A methionine lies next to a tyrosine at one end of a helical site that mixes hydrophobic side chains with charged and polar ones. The site belongs to a Caloramator protein of the YlbF/YmcA family, annotated as a control of competence regulator ComK, and the sequence used here may be just one domain of it.

The target: MDGHVSTIDLLEKAIRVISSPKVQENKELLEVKSEIERVLSEIKSAQETFMYSTDPDMIDYAIYKEKAEFARLSYLFKVAKRINNIVNY

The starting binder, a 125-residue nanobody: DVQLVESGGGLVQPGGSLRLSCAASGRTLSRATFGWFRQAPGKEREFVVAIFHPGITYDAVSLEGRFTISRDNAKNTVYLQINSLRPEDTAVYYCASTPFVPSLSIESESWAKYWGQGTLVTVSS

Predicted structure:
């Protein structure tokens, strides 16, 4: 299992990112933070769809969407780490 | 369809401790987010601390770690432990929740879908 970063860990990191005060950051990092906010919104939307849907196909859709958005979140943290390594030199 | 009821407020002395409770009823998910906010007289309501997913917490840095949130899923109850009480902690304390992942800053009120009516904590000198 290449699941060293759990969805719980990803959520905590994402929530801390969107909740931290904005400081002078480069434009690329601000764009990644904006994308993280959008991904969290999509995860919330998928959870709402799962909770309120009665159609099995819509429930399946919601499950797969949530998983896909977590993969995108994991990718965004890799991008952010790469940017930080470049900027901090 | 979630109801939140706070309790445990009252009059306490500076330096004391108090534990507030927030009993949740209705349709509550194990991964719901709960938080505590407070409103002192004449001031805007402010964030205190939140818990999301088992054991993950976020607290306001300005409160110096004196506020600890915990959750008992079996009792469907969230607690706020307040230590080293100061007169400026005098406020109405509110419990808040959302059944979904927060997609807005946790320190903002905007993520909260359900609110309790509040419980008054008075710290007298």

Every structure and binding effect described here is computed, not measured. Residues are numbered sequentially along each chain, without an antibody numbering scheme. All substitutions are in the binder, and each candidate is built on the baseline, the best design so far, replacing it only if predicted to be better.

The binder's Y58 rests on target R16 and S19, its F100 lies against Q47, E48, M51 and Y52, and its R31 has no steady partner. Is binding lost with R31T, Y58P and F100S? Yes, predicted binding declines sharply, and no reliable pose emerges. Removing two aromatic rings probably costs a good deal of packing, though neither loss is tested alone.

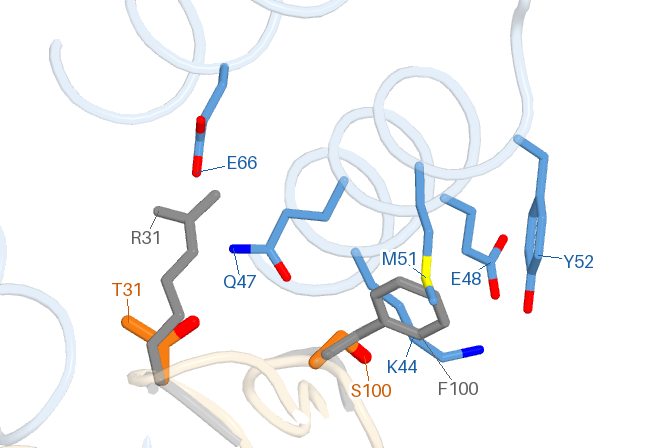
F100S and R31T overlaid on the baseline pose near target Q47, E48, M51 and Y52, with old side chains gray, new ones orange and target residues blue. Throughout, dashed lines are the polar contacts of just the one model drawn; the text counts only contacts that most of the models share.

Binder V101 nestles among target L11, I43, K44 and Q47, with a backbone hydrogen bond to Q47, while S103 touches L40, S41 and K44. How do V101F and S103T change affinity? They probably lower it a lot. The complex is too uncertain to show new contacts, so the cause is unclear.

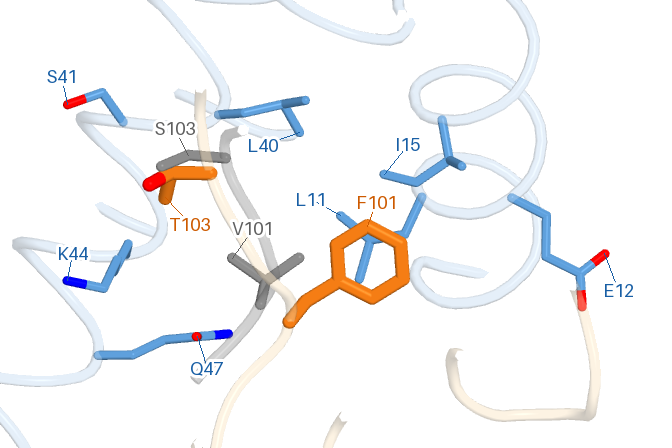
V101F and S103T beside target L11, L40, S41, K44 and Q47.

Neither R27 in the binder's CDR1 nor T98 in its CDR3 steadily touches the target. Is R27W with T98D an upgrade? No, it is a predicted downgrade. The new residues find no steady partners either, but the binder sits differently, so the effect may be indirect, through loop shape or charge.

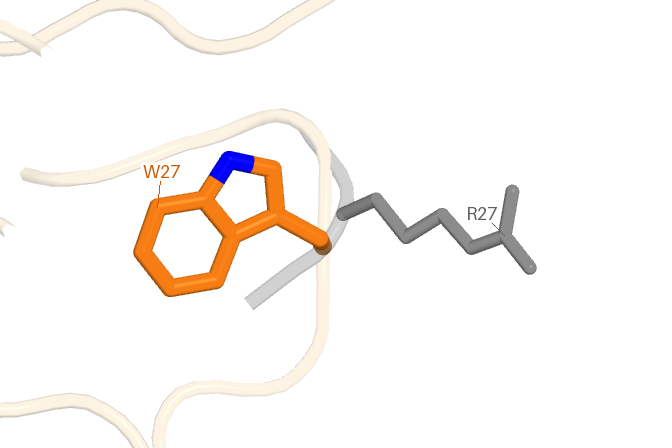
R27W, with the old binder laid onto the new pose and no target residue close enough to draw.

Would a variant with R27W and V101F bind less well than the baseline, where R27 is free and V101 fits against target L11, I43, K44 and Q47? Yes, far less well in the prediction, with no dependable placement. Both substitutions have appeared in other losing pairs, but neither on its own, so the blame cannot be assigned.

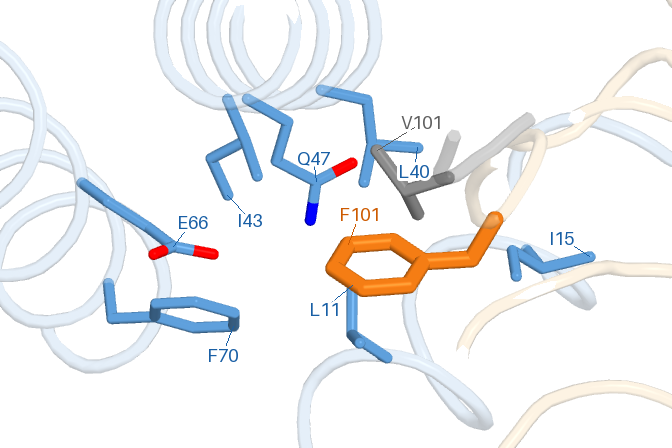
V101F overlaid on the baseline pose near target L11, L40, I43 and Q47.

In the binder, H53 touches target I8, I56 touches I8 and E12, and F100 covers the patch around M51. Is binding lost with H53L, I56K and F100R? Yes, it is predicted to fall steeply, and the pose becomes uncertain. Lysine and arginine could in principle pair with the nearby glutamates, but giving up two hydrophobic side chains may cost more.

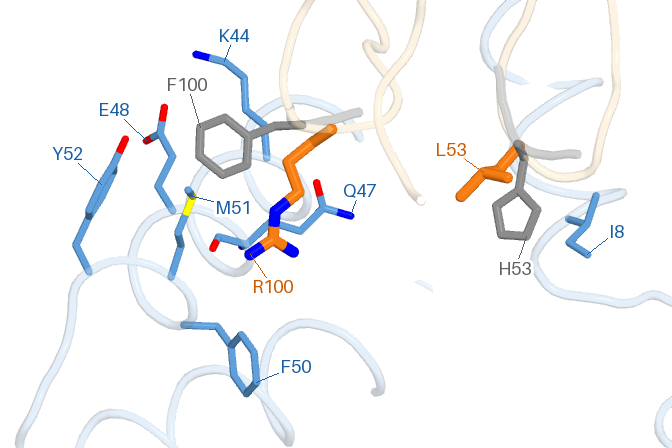
F100R and H53L overlaid on the baseline pose near target I8, E48, M51 and Y52.

How does affinity change with R27K, away from the target, and V101Y, at the valine that touches target L11, I43, K44 and Q47? It probably drops a long way, and the modelled complex is unreliable. R27K keeps its charge, so suspicion falls on the tyrosine, whose hydroxyl may be awkward to bury beside leucine and isoleucine.

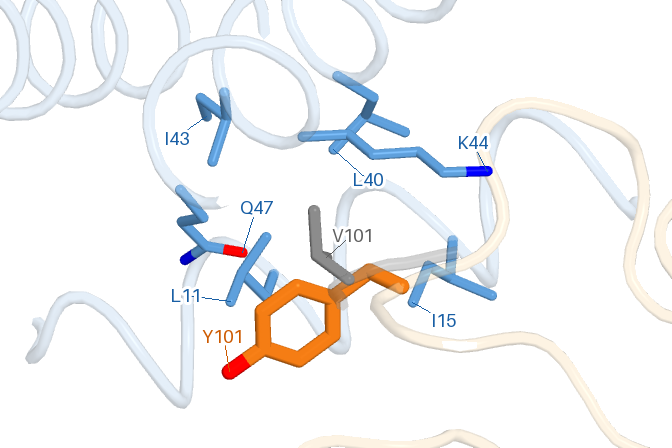
V101Y among target L11, L40, I43, K44 and Q47.

Binder T57 makes a backbone hydrogen bond to target R16, P102 sits on I15, and S105 touches S19. Is the combination of T57R, P102I and S105I an upgrade? No, it is predicted to be a severe downgrade, with no settled pose. Arginine would bring positive charge near R16, and losing the proline may loosen CDR3.

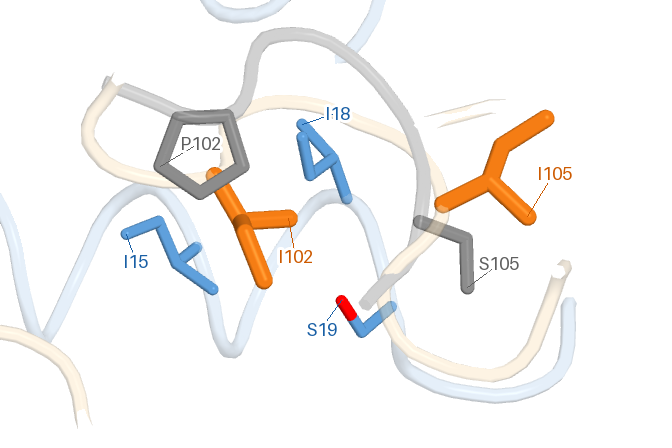
P102I and S105I overlaid on the baseline pose near target I15, I18 and S19.

T57W, F100W and S103W replace the binder residues that meet target R16, the M51 patch, and L40, S41 and K44, respectively. Would this variant bind less well than the baseline? Yes, much less well by the prediction, which cannot place it firmly. Three tryptophans may be too bulky for this interface, especially where a small serine sat.

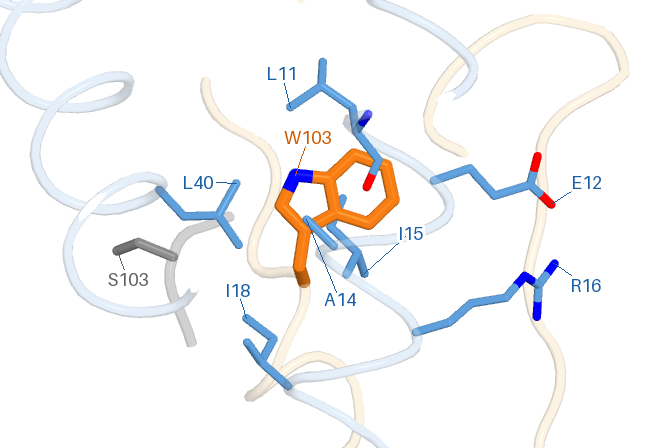
S103W overlaid on the baseline pose near target L11, I15, I18 and L40.

The binder's F52 presses on target E12 and I15, Y58 on R16 and S19, and I106 makes a backbone hydrogen bond to S19. Is binding lost with F52N, Y58Q and I106T? Yes, computed binding declines heavily, leaving no trustworthy arrangement. All three trade a large, mostly nonpolar side chain for a smaller polar one, which likely strips cover from this helix.

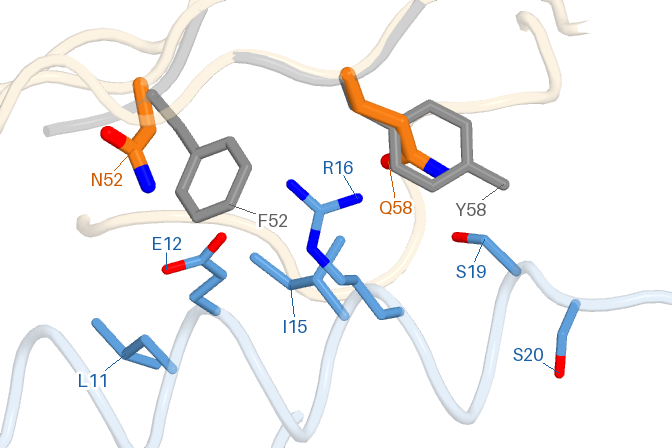
Y58Q and F52N overlaid on the baseline pose near target E12, I15, R16 and S19.

How do R27S, R31N and F52W change affinity, given that the binder's two arginines have no steady partners and F52 rests on target E12 and I15? They probably reduce it greatly, and no clear pose survives. The larger ring may fit poorly, but the loss of two CDR1 charges could matter too.

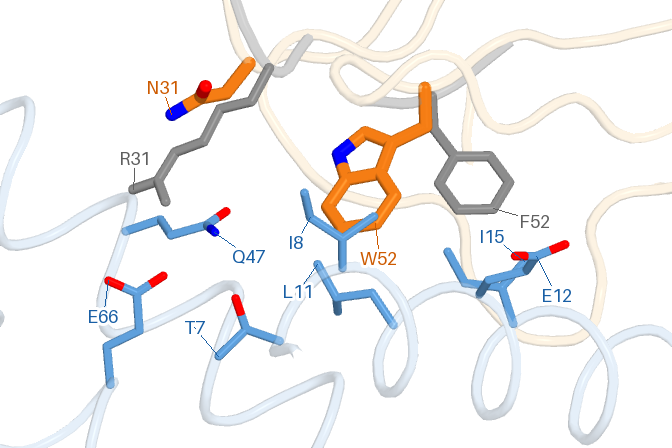
F52W and R31N overlaid on the baseline pose near target I8, L11, E12 and I15.

Binder V101 still lies against target L11, I43, K44 and Q47, S103 meets L40, S41 and K44, and S110 has no steady contact. Is V101F with S103T and S110K an upgrade? Yes, a large predicted upgrade, and it becomes the baseline.

F101 touches L11, L40, I43 and K44, and its backbone hydrogen bond moves from Q47 to K44. T103 keeps the serine's partners. Binder T98 and the backbone of P99 also gain hydrogen bonds to K44, while I56 leaves target I8, and F100 and K113 both leave target Y52.

The ring seems to suit this hydrophobic patch, yet V101F and S103T fared very badly without S110K. The lysine therefore makes the difference in this combination, although it has no steady target contact. The contacts do not explain why; an effect on CDR3 shape or charge is one possibility.

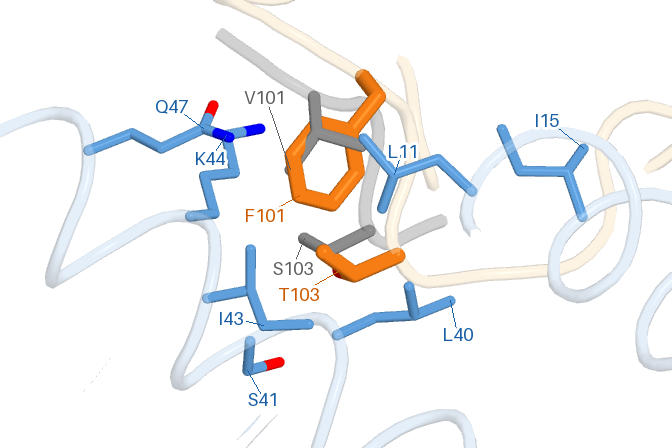
V101F and S103T against target L11, L40, S41, I43 and K44.

In this baseline, binder T28 has no steady partner and L104 leans on target E37. Would the T28W and L104I variant bind less well? No, it is predicted to bind better, and both substitutions are carried forward. W28 settles on target M51 and Y52, while I104 only grazes I18 and E37. A broad ring suits methionine and tyrosine neighbors, making W28 the likelier contributor, though it is never tested alone.

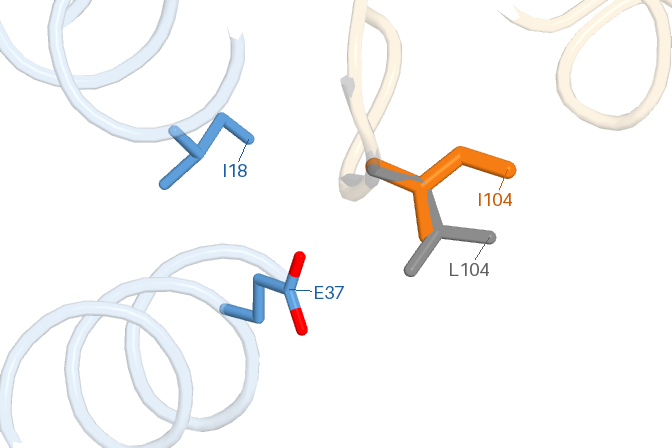
L104I beside target I18 and E37.

Binder I104 brushes target I18 and E37, S105 touches S19, and I106 rests on I15 and S19 with a backbone hydrogen bond to S19. Is binding lost with I104Y, S105T and I106Y? Yes, the prediction shows a steep decline and no convincing pose. Two tyrosines may crowd this stretch of CDR3.

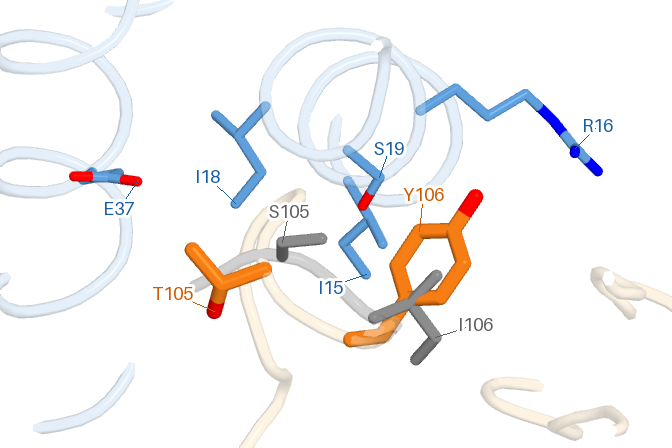
I106Y and S105T overlaid on the baseline pose near target I15, I18 and S19.

The binder's T57 hydrogen-bonds through its backbone to target R16, F100 lies on Q47, E48 and M51, and F101 on L11, L40, I43 and K44. How do T57L, F100L and F101L change affinity? They probably cut it sharply, and the placement is no longer reliable. Leucine keeps the hydrophobic character, so the size and flat shape of the rings may matter here.

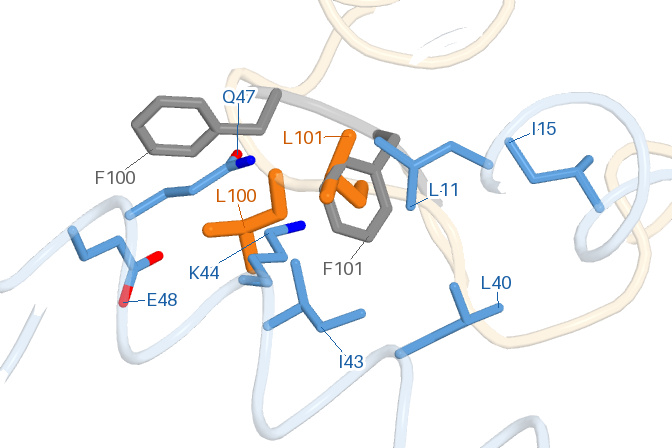
F101L and F100L overlaid on the baseline pose near target L11, L40, I43, K44 and Q47.

Binder P99 offers a backbone hydrogen bond to target K44, and P102 sits on I15. Is P99R with P102I an upgrade? No, it is a major predicted downgrade, without a well-defined complex. The prolines flank the two phenylalanines and may hold them in position, and arginine would add positive charge near K44.

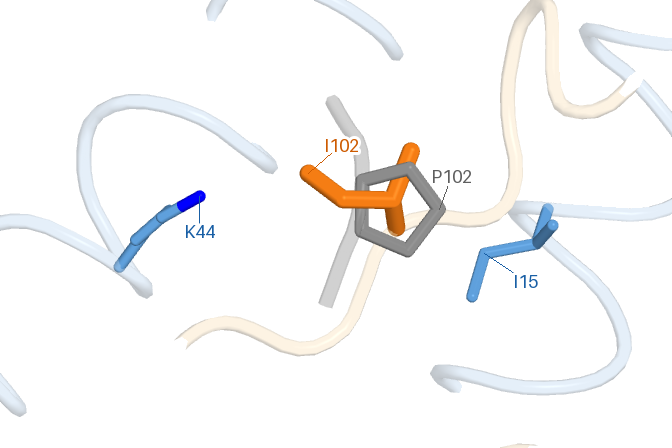
P102I overlaid on the baseline pose near target I15 and K44.

F100Y alters the binder ring on target Q47, E48 and M51, and F101A the one among L11, L40, I43 and K44. Would this variant bind less well than the baseline? Yes, far less well as modelled, with the pose in doubt. Alanine probably leaves the hydrophobic patch unfilled, which could mask any effect of the added hydroxyl at 100.

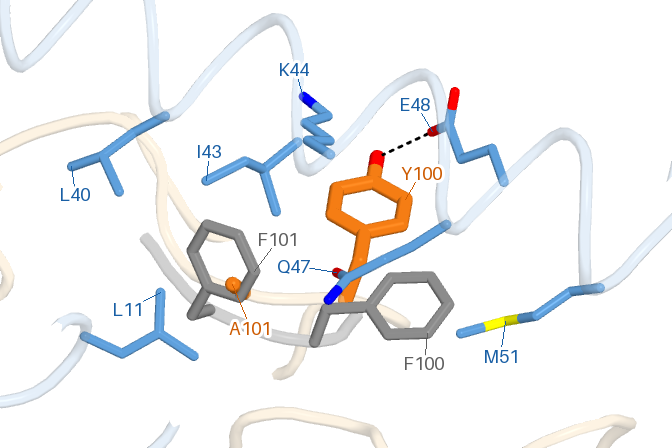
F100Y and F101A near target L11, L40, I43, K44, Q47 and M51.

Binder H53 touches target I8, and T103 tucks against L40, S41 and K44. Is binding lost with H53Y and T103F? Yes, predicted binding falls a long way, and no firm pose is found. As with the earlier tryptophan, a ring at 103 may be too big, though both came with other substitutions.

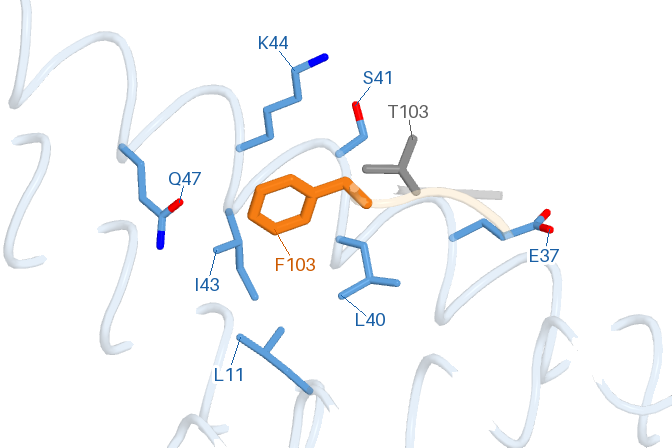
T103F near target E37, L40, S41 and K44.

The best design overall carries T28W, V101F, S103T, L104I and S110K. It is predicted to bind far better than the start, with a confidently modelled interface.

Its sequence: DVQLVESGGGLVQPGGSLRLSCAASGRWLSRATFGWFRQAPGKEREFVVAIFHPGITYDAVSLEGRFTISRDNAKNTVYLQINSLRPEDTAVYYCASTPFFPTISIESEKWAKYWGQGTLVTVSS

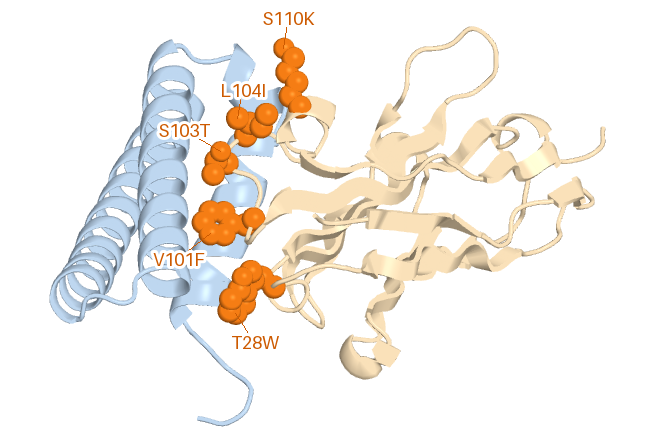
The whole final complex, with the target pale blue, the binder pale orange and the side chains that differ from the start as orange spheres.

The predictions favor a binder whose CDR3 covers the target's L11, L40 and I43 with a hydrophobic side chain and surrounds K44 with hydrogen-bond acceptors. Here F101 supplies the packing, and T98 and the backbones of P99 and F101 supply the bonds. The predictions favor F101 and T103 only in the company of K110, so those three are best kept together.

At one end of the site, they favor aromatic rings, with binder F100 on target Q47, E48 and M51, and W28 on M51 and Y52. Along the helix from target I8 to S19, they favor keeping binder F52, Y58, P102 and I106 around I15, with backbone hydrogen bonds from T57 to R16 and from I106 to S19. Small side chains suit binder positions 103 and 105.

They disfavor candidates that shrink the interface aromatics or swap them for polar residues, replace the CDR3 prolines, or put rings at 103, or at 104 and 106. Because every substitution came with others, these warnings apply most firmly to the combinations tried.